The target was the ribonuclease P protein component from a Chloroflexota bacterium.

Target sequence: MVNTLKTSKDFLEVISKGQKYKNSGLIFYFLKNNSEEFKLGISIKKKTGNAVYRNKLKRQIKNAIKLNLRQLNGFDIVIVNYEERLEPIKYKELILVFEKFFRKVKSF

Starting minibinder sequence: DEEFELFEDEEGLSEDEREFLAIVARILRIIQDAENAGNPLTDREADRLLRETFEDNGWDVEIDEDEDQ

Here is the predicted structure of the unmutated complex.
């Protein structure tokens, strides 16, 4: 039940007008919307890893989002990754980053 | 002076972060210029512009639905 952003306008508006949370080489842009749903965009710099790695990271991000869908209703979100790592981010570490992000959104 | 960049660096913007935001700003400017010229981009044209600009600069972008709800 993960909804992606449907238009380029939504993607650009989240980045230009939204709030920013930065942790562990990920940037979370988020903006309250008027629809009571959530929408997700993902952007990954290609030099962070090969296509296998980047696709795995996208899936991990979507999975982390799925675990907390109700808490994200009412927000458009764009997640950006640009950081090269000597070793891929571990899923446990990613989950902790997302938990901190969810607390930020919740207080909003 | 160029102090506005220092202000934007208040949270420690990296070079890659600046690159990402510059791509966004470039796309927004092109969209605005088309509107000002009386020839606004359609949604499809804006989508193509966004995807090509990010790809040309080495970024993946996923903003369409790629699975059913």
């Amino acid at each position: 039940m993960v909804n992606t952003l449907k238009t380029s306008k939504d993607f650009l508006e989240v980045i230009s007008k939204g709030q920013k949370y930065k942790n562990s080489g990920l940037i979370f842009y988020f903006l309250k919307n008027n629809s009571e749903e959530f929408k997700l965009g993902i952007s990954i710099k290609k030099k962070t890893g090969n296509a296998v790695y980047r696709n795995k990271l996208k899936r991990q991000i979507k999975n982390a989002i799925k675990l907390n869908l109700r808490q994200l209703n009412g927000f458009d979100i764009v997640i950006v990754n640009y950081e090269e790592r000597l070793e891929p981010i571990k899923y446990k570490e990613l989950i902790l980053v997302f938990e901190k992000f969810f607390r930020k959104v919740k207080s909003f | 002076d160029e102090e506005f960049e220092l202000f934007e660096d208040e949270e420690g913007l990296s070079e890659d972060e600046r690159e990402f935001l510059a791509i966004v700003a470039r796309i927004l400017r092109i969209i605005q210029d088309a509107e000002n010229a009386g020839n606004p981009l359609t949604d499809r044209e804006a989508d193509r512009l966004l995807r090509e600009t990010f790809e040309d600069n080495g970024w993946d972008v996923e903003i369409d639905e790629d699975e059913d709800q």

All structures and effects on binding below were computed rather than measured, with each outcome reflecting how a prediction rated the interface.

## Mutant 1

With S14F+W59Q+I63L, computed binding went down sharply from the starting design, which remained the parent sequence. W59, on the binder's strand, had lain against target S43, I44, K45, V80 and Y82. Glutamine hydrogen-bonded to S43 but no longer packed against I44 or V80. In the binder's loops, F14 only grazed the target, while L63 kept target F11 and added T4 and S8. Losing the large aromatic ring was the likeliest cause, though it was not tested alone.

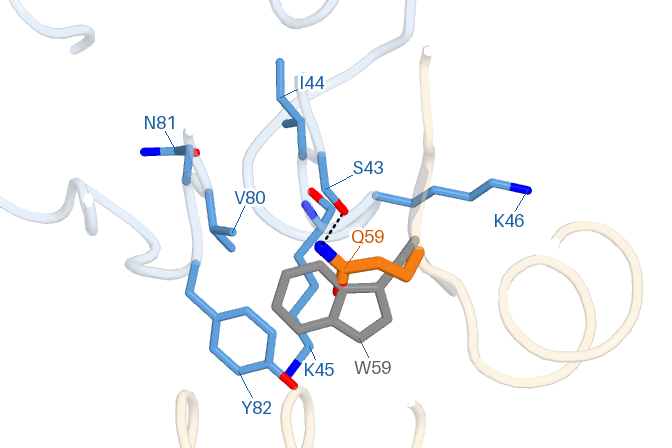
W59Q is shown with the old side chain in gray, the new one in orange and target residues, including S43, I44, V80 and Y82, in blue. These views use one predicted model apiece and draw its polar contacts as dashes; the text goes by what most predictions agree on, which may be fewer bonds.

## Mutant 2

E19S+A46I+E55D left computed binding about the same. Serine gave up the salt bridge from the binder's second helix to target K45. On the third helix, the larger I46 reached target K9, and D55 paired with target K46. These changes may have cancelled, or each may have mattered little.

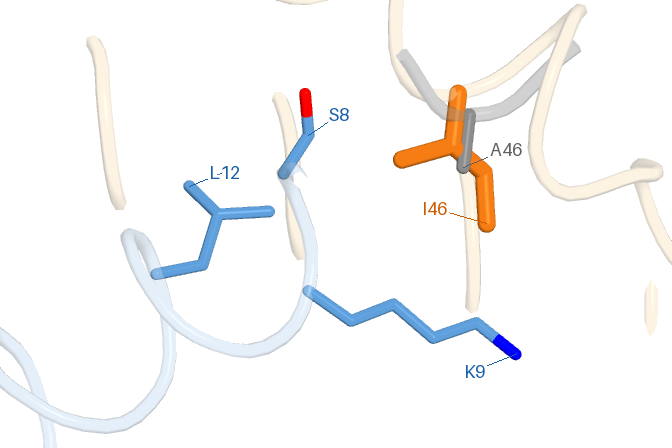
A46I is shown beside target S8, K9 and L12.

## Mutant 3

Computed binding held steady with D47A+D60E+I63V. Binder A47 hydrogen-bonded to target S8 through its backbone, and V63 still rested on target F11. On the strand, E60 kept the backbone bonds and the salt bridges to target R54 and K58, although it lost some packing. The chemistry was largely conserved, and the parent sequence stayed as it was.

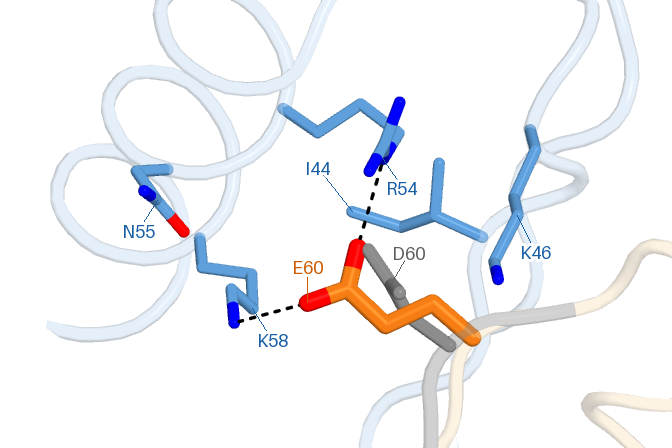
D60E is shown with target I44, K46, R54 and K58.

## Mutant 4

A46I+I63V+D68L sent computed binding up, and all three mutations were carried forward. Binder I46 packed against target K9, where alanine had only brushed S8, and V63 preserved the contact with target F11. Both had appeared in neutral mutants, which hinted at D68L or at the combination. Yet binder position 68 had no stable contact before or after in this comparison, so the contacts did not explain the gain.

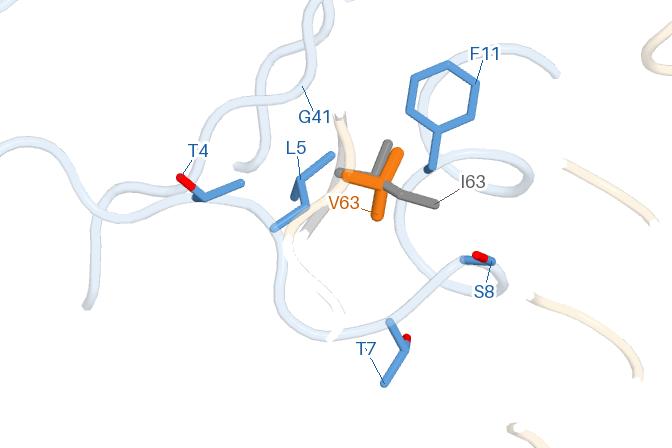
I63V is shown near target T4, S8 and F11.

## Mutant 5

Adding D16G+E55D+E62Y raised computed binding again, and this mutant became the parent sequence. On the binder's strand, Y62 kept the backbone bond to target I42 and traded a salt bridge with target K62 for packing against I42 and K58. Binder G16 lost a salt bridge to target K45, binder S14 settled against target Y82, and D55 still paired with target K46. A ring covering isoleucine and the nonpolar stem of lysine plausibly helped, but its share was not isolated.

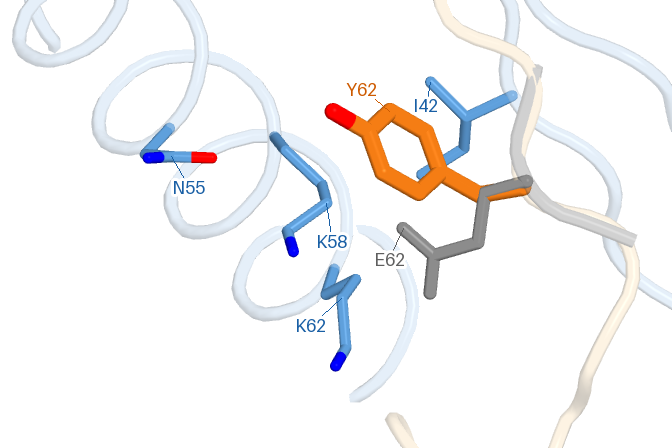
E62Y is shown with target I42, N55, K58 and K62.

## Mutant 6

I27V+T53S+E65D made no appreciable difference to computed binding and was not kept. Binder V27 still reached target L12, and position 53 stayed off the interface. The binder's tail rearranged: D65 paired with target K58, D64 engaged target L5 and K6, and L68 moved from target L40 to T4. The added polar contacts brought no net predicted benefit.

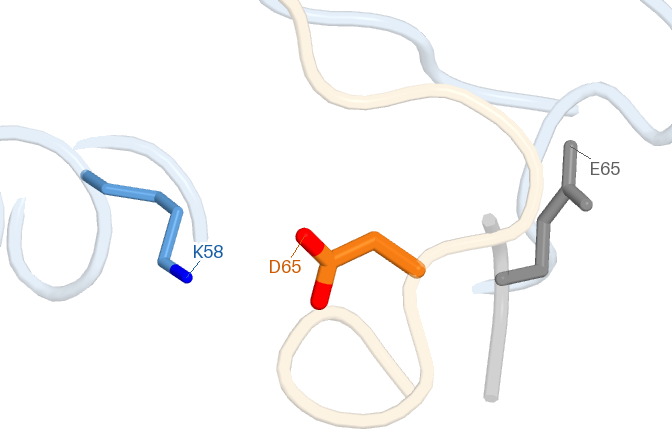
E65D is shown beside target K58, with the old binder laid onto the new pose.

## Mutant 7

Computed binding went down with E3D+F20M+V63T. F20, on the binder's second helix, had fitted among target I15, Y29, S43 and V80, whereas methionine held only I15 and V80. Binder T63 still met target F11 but brought a hydroxyl to a nonpolar contact, and position 3 made no stable contact. Either interface mutation could have been responsible.

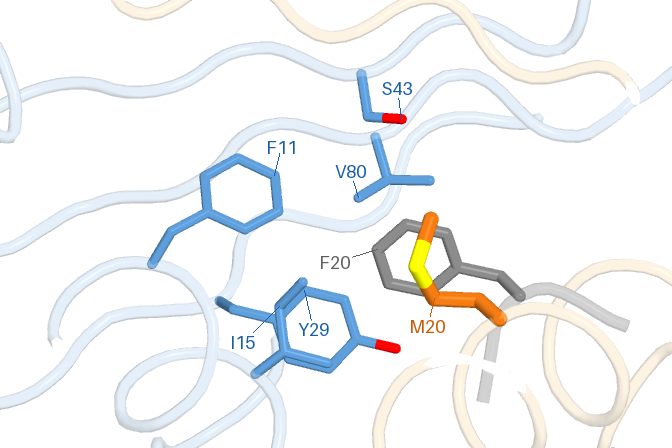
F20M is shown among target I15, Y29, S43 and V80.

## Mutant 8

E17M+F20Y+I46L also lowered computed binding. Binder Y20 lost target Y29 and hydrogen-bonded to target S43, while binder D60 lost its own bond to that serine, suggesting competition. M17 exchanged a salt bridge with target K22 for packing against Y29 and Y82, and L46 touched target S8 as well as K9. The extra packing apparently did not offset the losses.

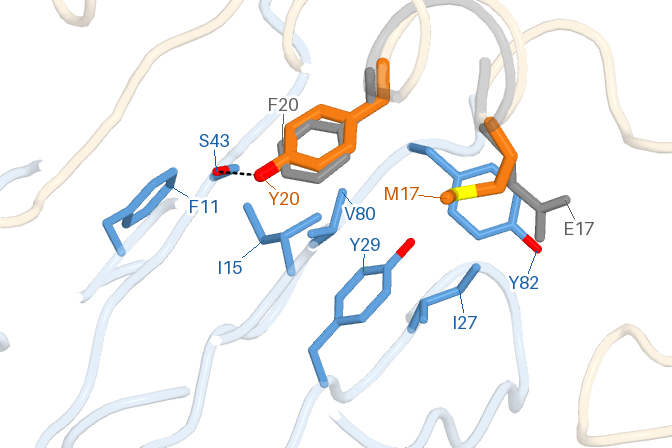
F20Y and E17M are shown with target I15, I27, Y29, S43 and Y82.

## Mutant 9

E19F+D55E+Y62M brought computed binding far down. Binder F19 lost the salt bridge to target K45, while E55 kept the one to K46. M62 stayed on target I42 but shifted from target K58 to K62. Since the K45 bridge had been lost without net cost in mutant 2, removing the tyrosine or adding a phenylalanine with no target partner seemed likelier causes. The contacts did not account for the size of the drop.

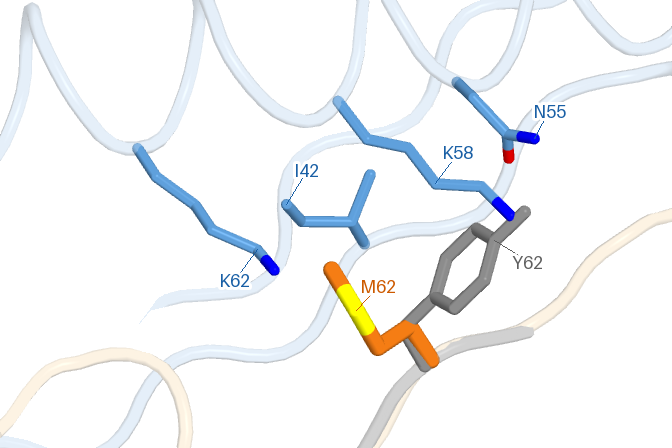
Y62M is shown with target I42, K58 and K62.

## Mutant 10

With E19D+F20V+L28K, computed binding fell. All three sat on the binder's second helix. D19 kept the salt bridge to target K45, but the small V20 reached only target I15. K28 left target L12 for polar contacts with E13 and S16. The helix had thus lost nonpolar packing in two places, which probably outweighed its new bonds.

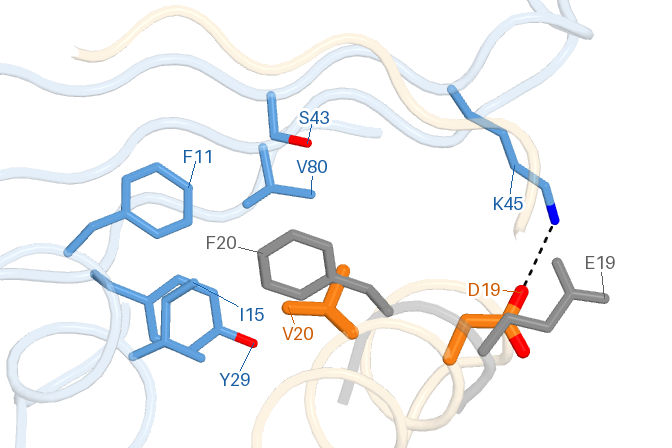
F20V and E19D are shown with target I15, Y29, K45 and V80.

## Mutant 11

Computed binding was essentially unchanged by E3Q+E17V+I46V, and the parent sequence stood. Binder V17 gave up target K22 and I27 for Y82, V46 still met target K9, and Q3 remained off the interface. The salt bridge to target K22 therefore looked dispensable.

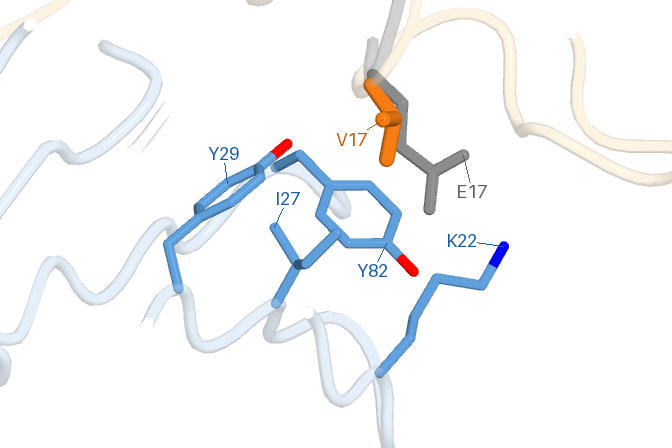
E17V is shown near target K22, I27, Y29 and Y82.

## Mutant 12

I30T+D60E+Y62E took computed binding down. The binder's strand kept its backbone bonds, and E62 formed salt bridges with target K58 and K62, but the tyrosine's packing against target I42 and K58 was gone. D60E had been tolerated in mutant 3, so this suggested that packing suited position 62 better than charge. Binder T30 had no stable target contact, though it might have weakened the fold.

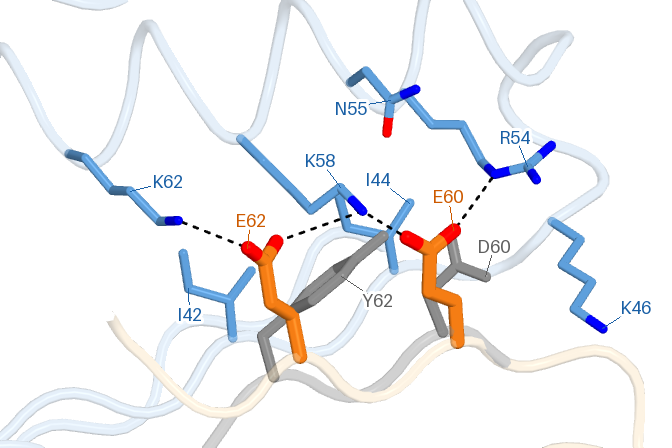
D60E and Y62E are shown with target I42, R54, K58 and K62.

## Mutant 13

Computed binding declined with L28I+L50M+L68I. Binder I28 lost the leucine's contact with target L12, whereas M50 kept target S8, F11 and L12. In the current parent sequence, the tail residue L68 lay against target F38, L40 and K62, but isoleucine met only K58 and K62. Branching nearer the backbone may have fitted poorly at position 28, position 68 or both.

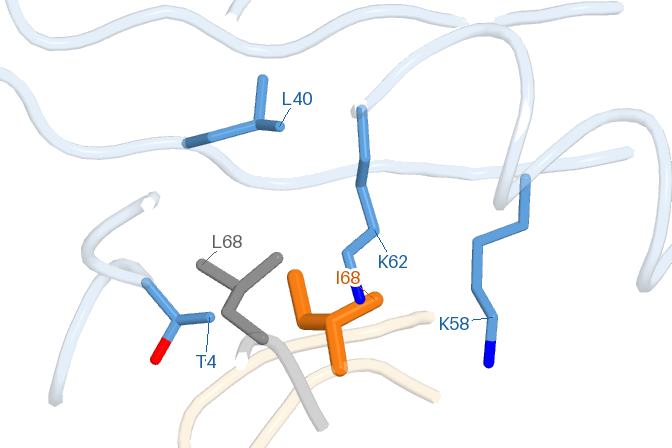
L68I is shown with target L40, K58 and K62, with the old binder laid onto the new pose.

## Mutant 14

E3D+F54I+V63E drove computed binding steeply down. Binder F54 and V63 had both leaned on target F11. The smaller I54 still did, but E63 left it and only skimmed target T4 and S8. Binder F20 also lost target Y29, and L68 lost target L40, while D3 stayed uninvolved. A charge and less bulk beside an aromatic ring probably disrupted this nonpolar cluster.

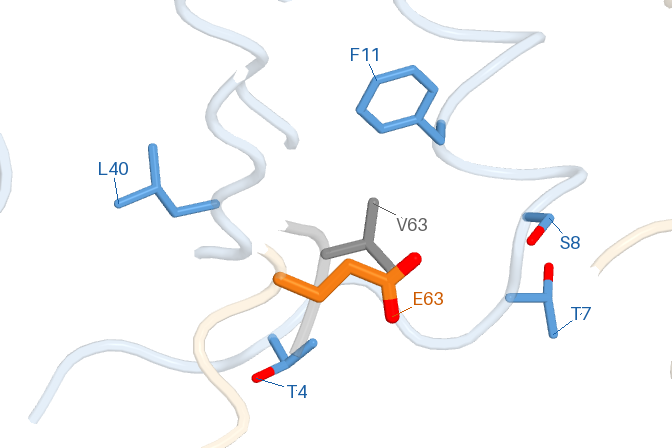
V63E is shown near target T4, S8 and F11.

## Mutant 15

For E19G+D43N+D55I, computed binding went down. Binder G19 and I55 lost their salt bridges to target K45 and K46, respectively, and N43 gained only glancing contact with target T7 and K9. Leaving both lysines without these partners may have been costly, and glycine may also have loosened the second helix.

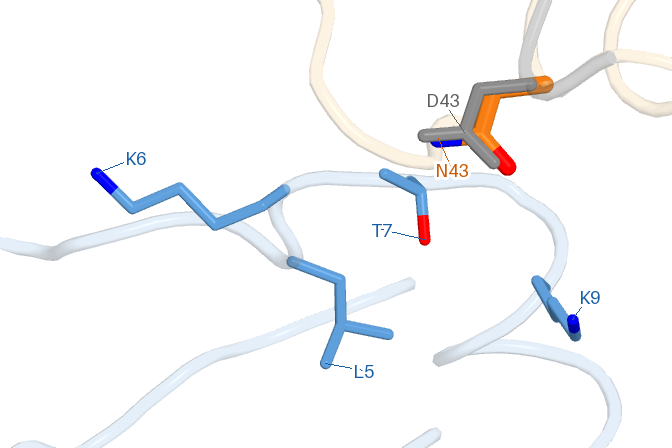
D43N is shown beside target L5, K6, T7 and K9.

## Mutant 16

N57D+W59Q+E65Y produced a large fall in computed binding. Binder Q59 hydrogen-bonded to target S43 and the backbone of N81, but lost the tryptophan's packing against V80 and Y82. Binder S14 also came off target Y82. Positions 57 and 65 made little or no contact before or after. As in mutant 1, hydrogen bonds seemed a poor substitute for the broad ring.

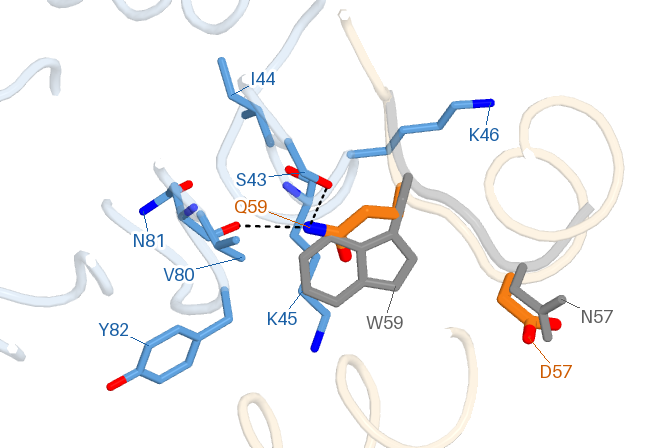
W59Q and N57D are shown with target S43, V80, N81 and Y82.

## Mutant 17

Computed binding dropped heavily with E15P+W59I+D60E. Of the tryptophan's partners, binder I59 retained only target Y82, and binder D55 lost its salt bridge to target K46. E60 kept the aspartate's contacts, and P15 had no stable ones. Although proline could have affected the second helix, the result suggested that position 59 needed size and flatness as well as nonpolar character.

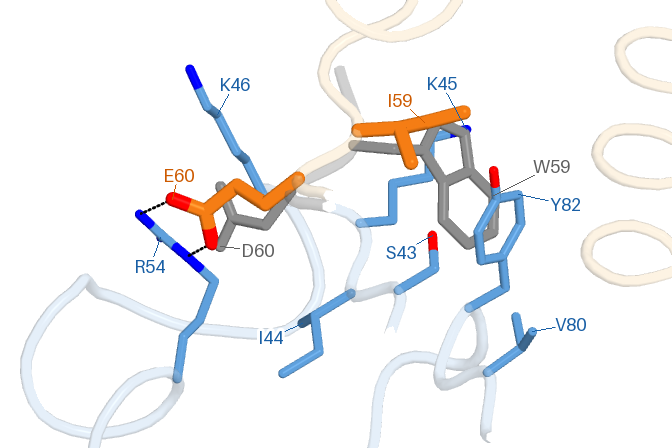
D60E and W59I are shown with target I44, K45, R54, V80 and Y82.

## Mutant 18

E17Q+D43N+F54A reduced computed binding. On the binder's third helix, A54 no longer reached target F11, and nearby L50 lost target L12. Q17 replaced the salt bridge to target K22 with a hydrogen bond, and N43 only brushed target T7. Since position 17 had tolerated valine, the missing phenyl ring was the more plausible cause.

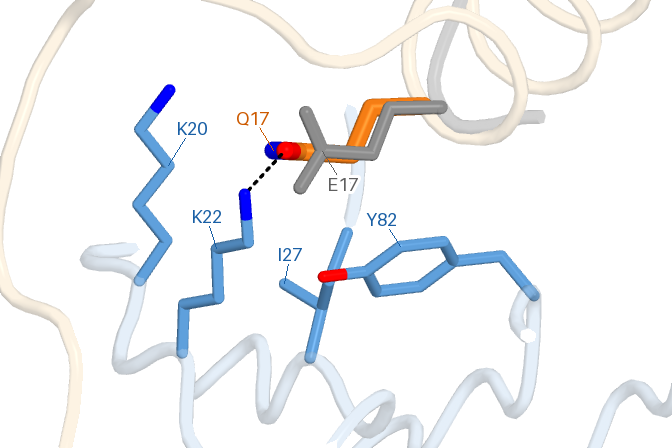
E17Q is shown near target K20, K22, I27 and Y82.

## What the predictions favored

The best design was mutant 5, which carried D16G+A46I+E55D+E62Y+I63V+D68L relative to the start and had a confidently predicted interface.

Final sequence: DEEFELFEDEEGLSEGEREFLAIVARILRIIQDAENAGNPLTDREIDRLLRETFDDNGWDVYVDEDELQ

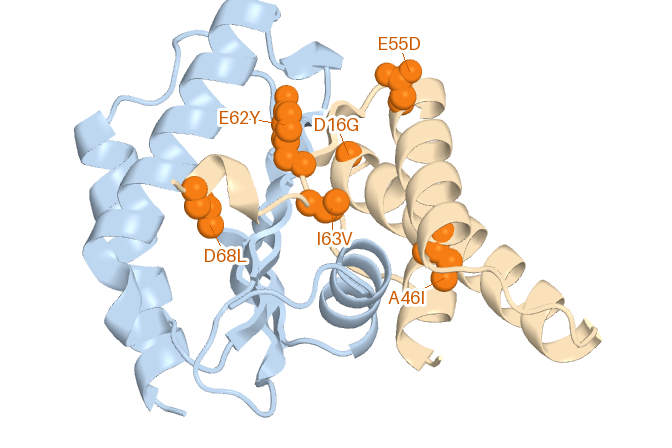
The final complex is shown with the target in pale blue, the binder in pale orange and the side chains that differ from the start as orange spheres.

The predictions favored a binder strand paired through its backbone with target I42 and I44, and flanked by large nonpolar side chains. The strongest case was for binder W59 against target V80 and Y82, since every mutant replacing it fared far worse. Binder F20 suited the patch formed by target I15, Y29, S43 and V80. Target F11 was best covered by binder L50, F54, V61 and a nonpolar residue at 63. Tyrosine at binder position 62 and leucines at 28 and 68 also appeared useful, although mutations always came in groups, so each preference is an inference.

Acidic residues at binder positions 55 and 60 complemented target K46 and R54, with either aspartate or glutamate able to pair, whereas the salt bridges from positions 17 and 19 looked individually expendable. The predictions argued against shrinking the aromatic anchors, placing polar groups against target F11, or trading nonpolar packing for extra salt bridges and hydrogen bonds, even on this lysine-rich target.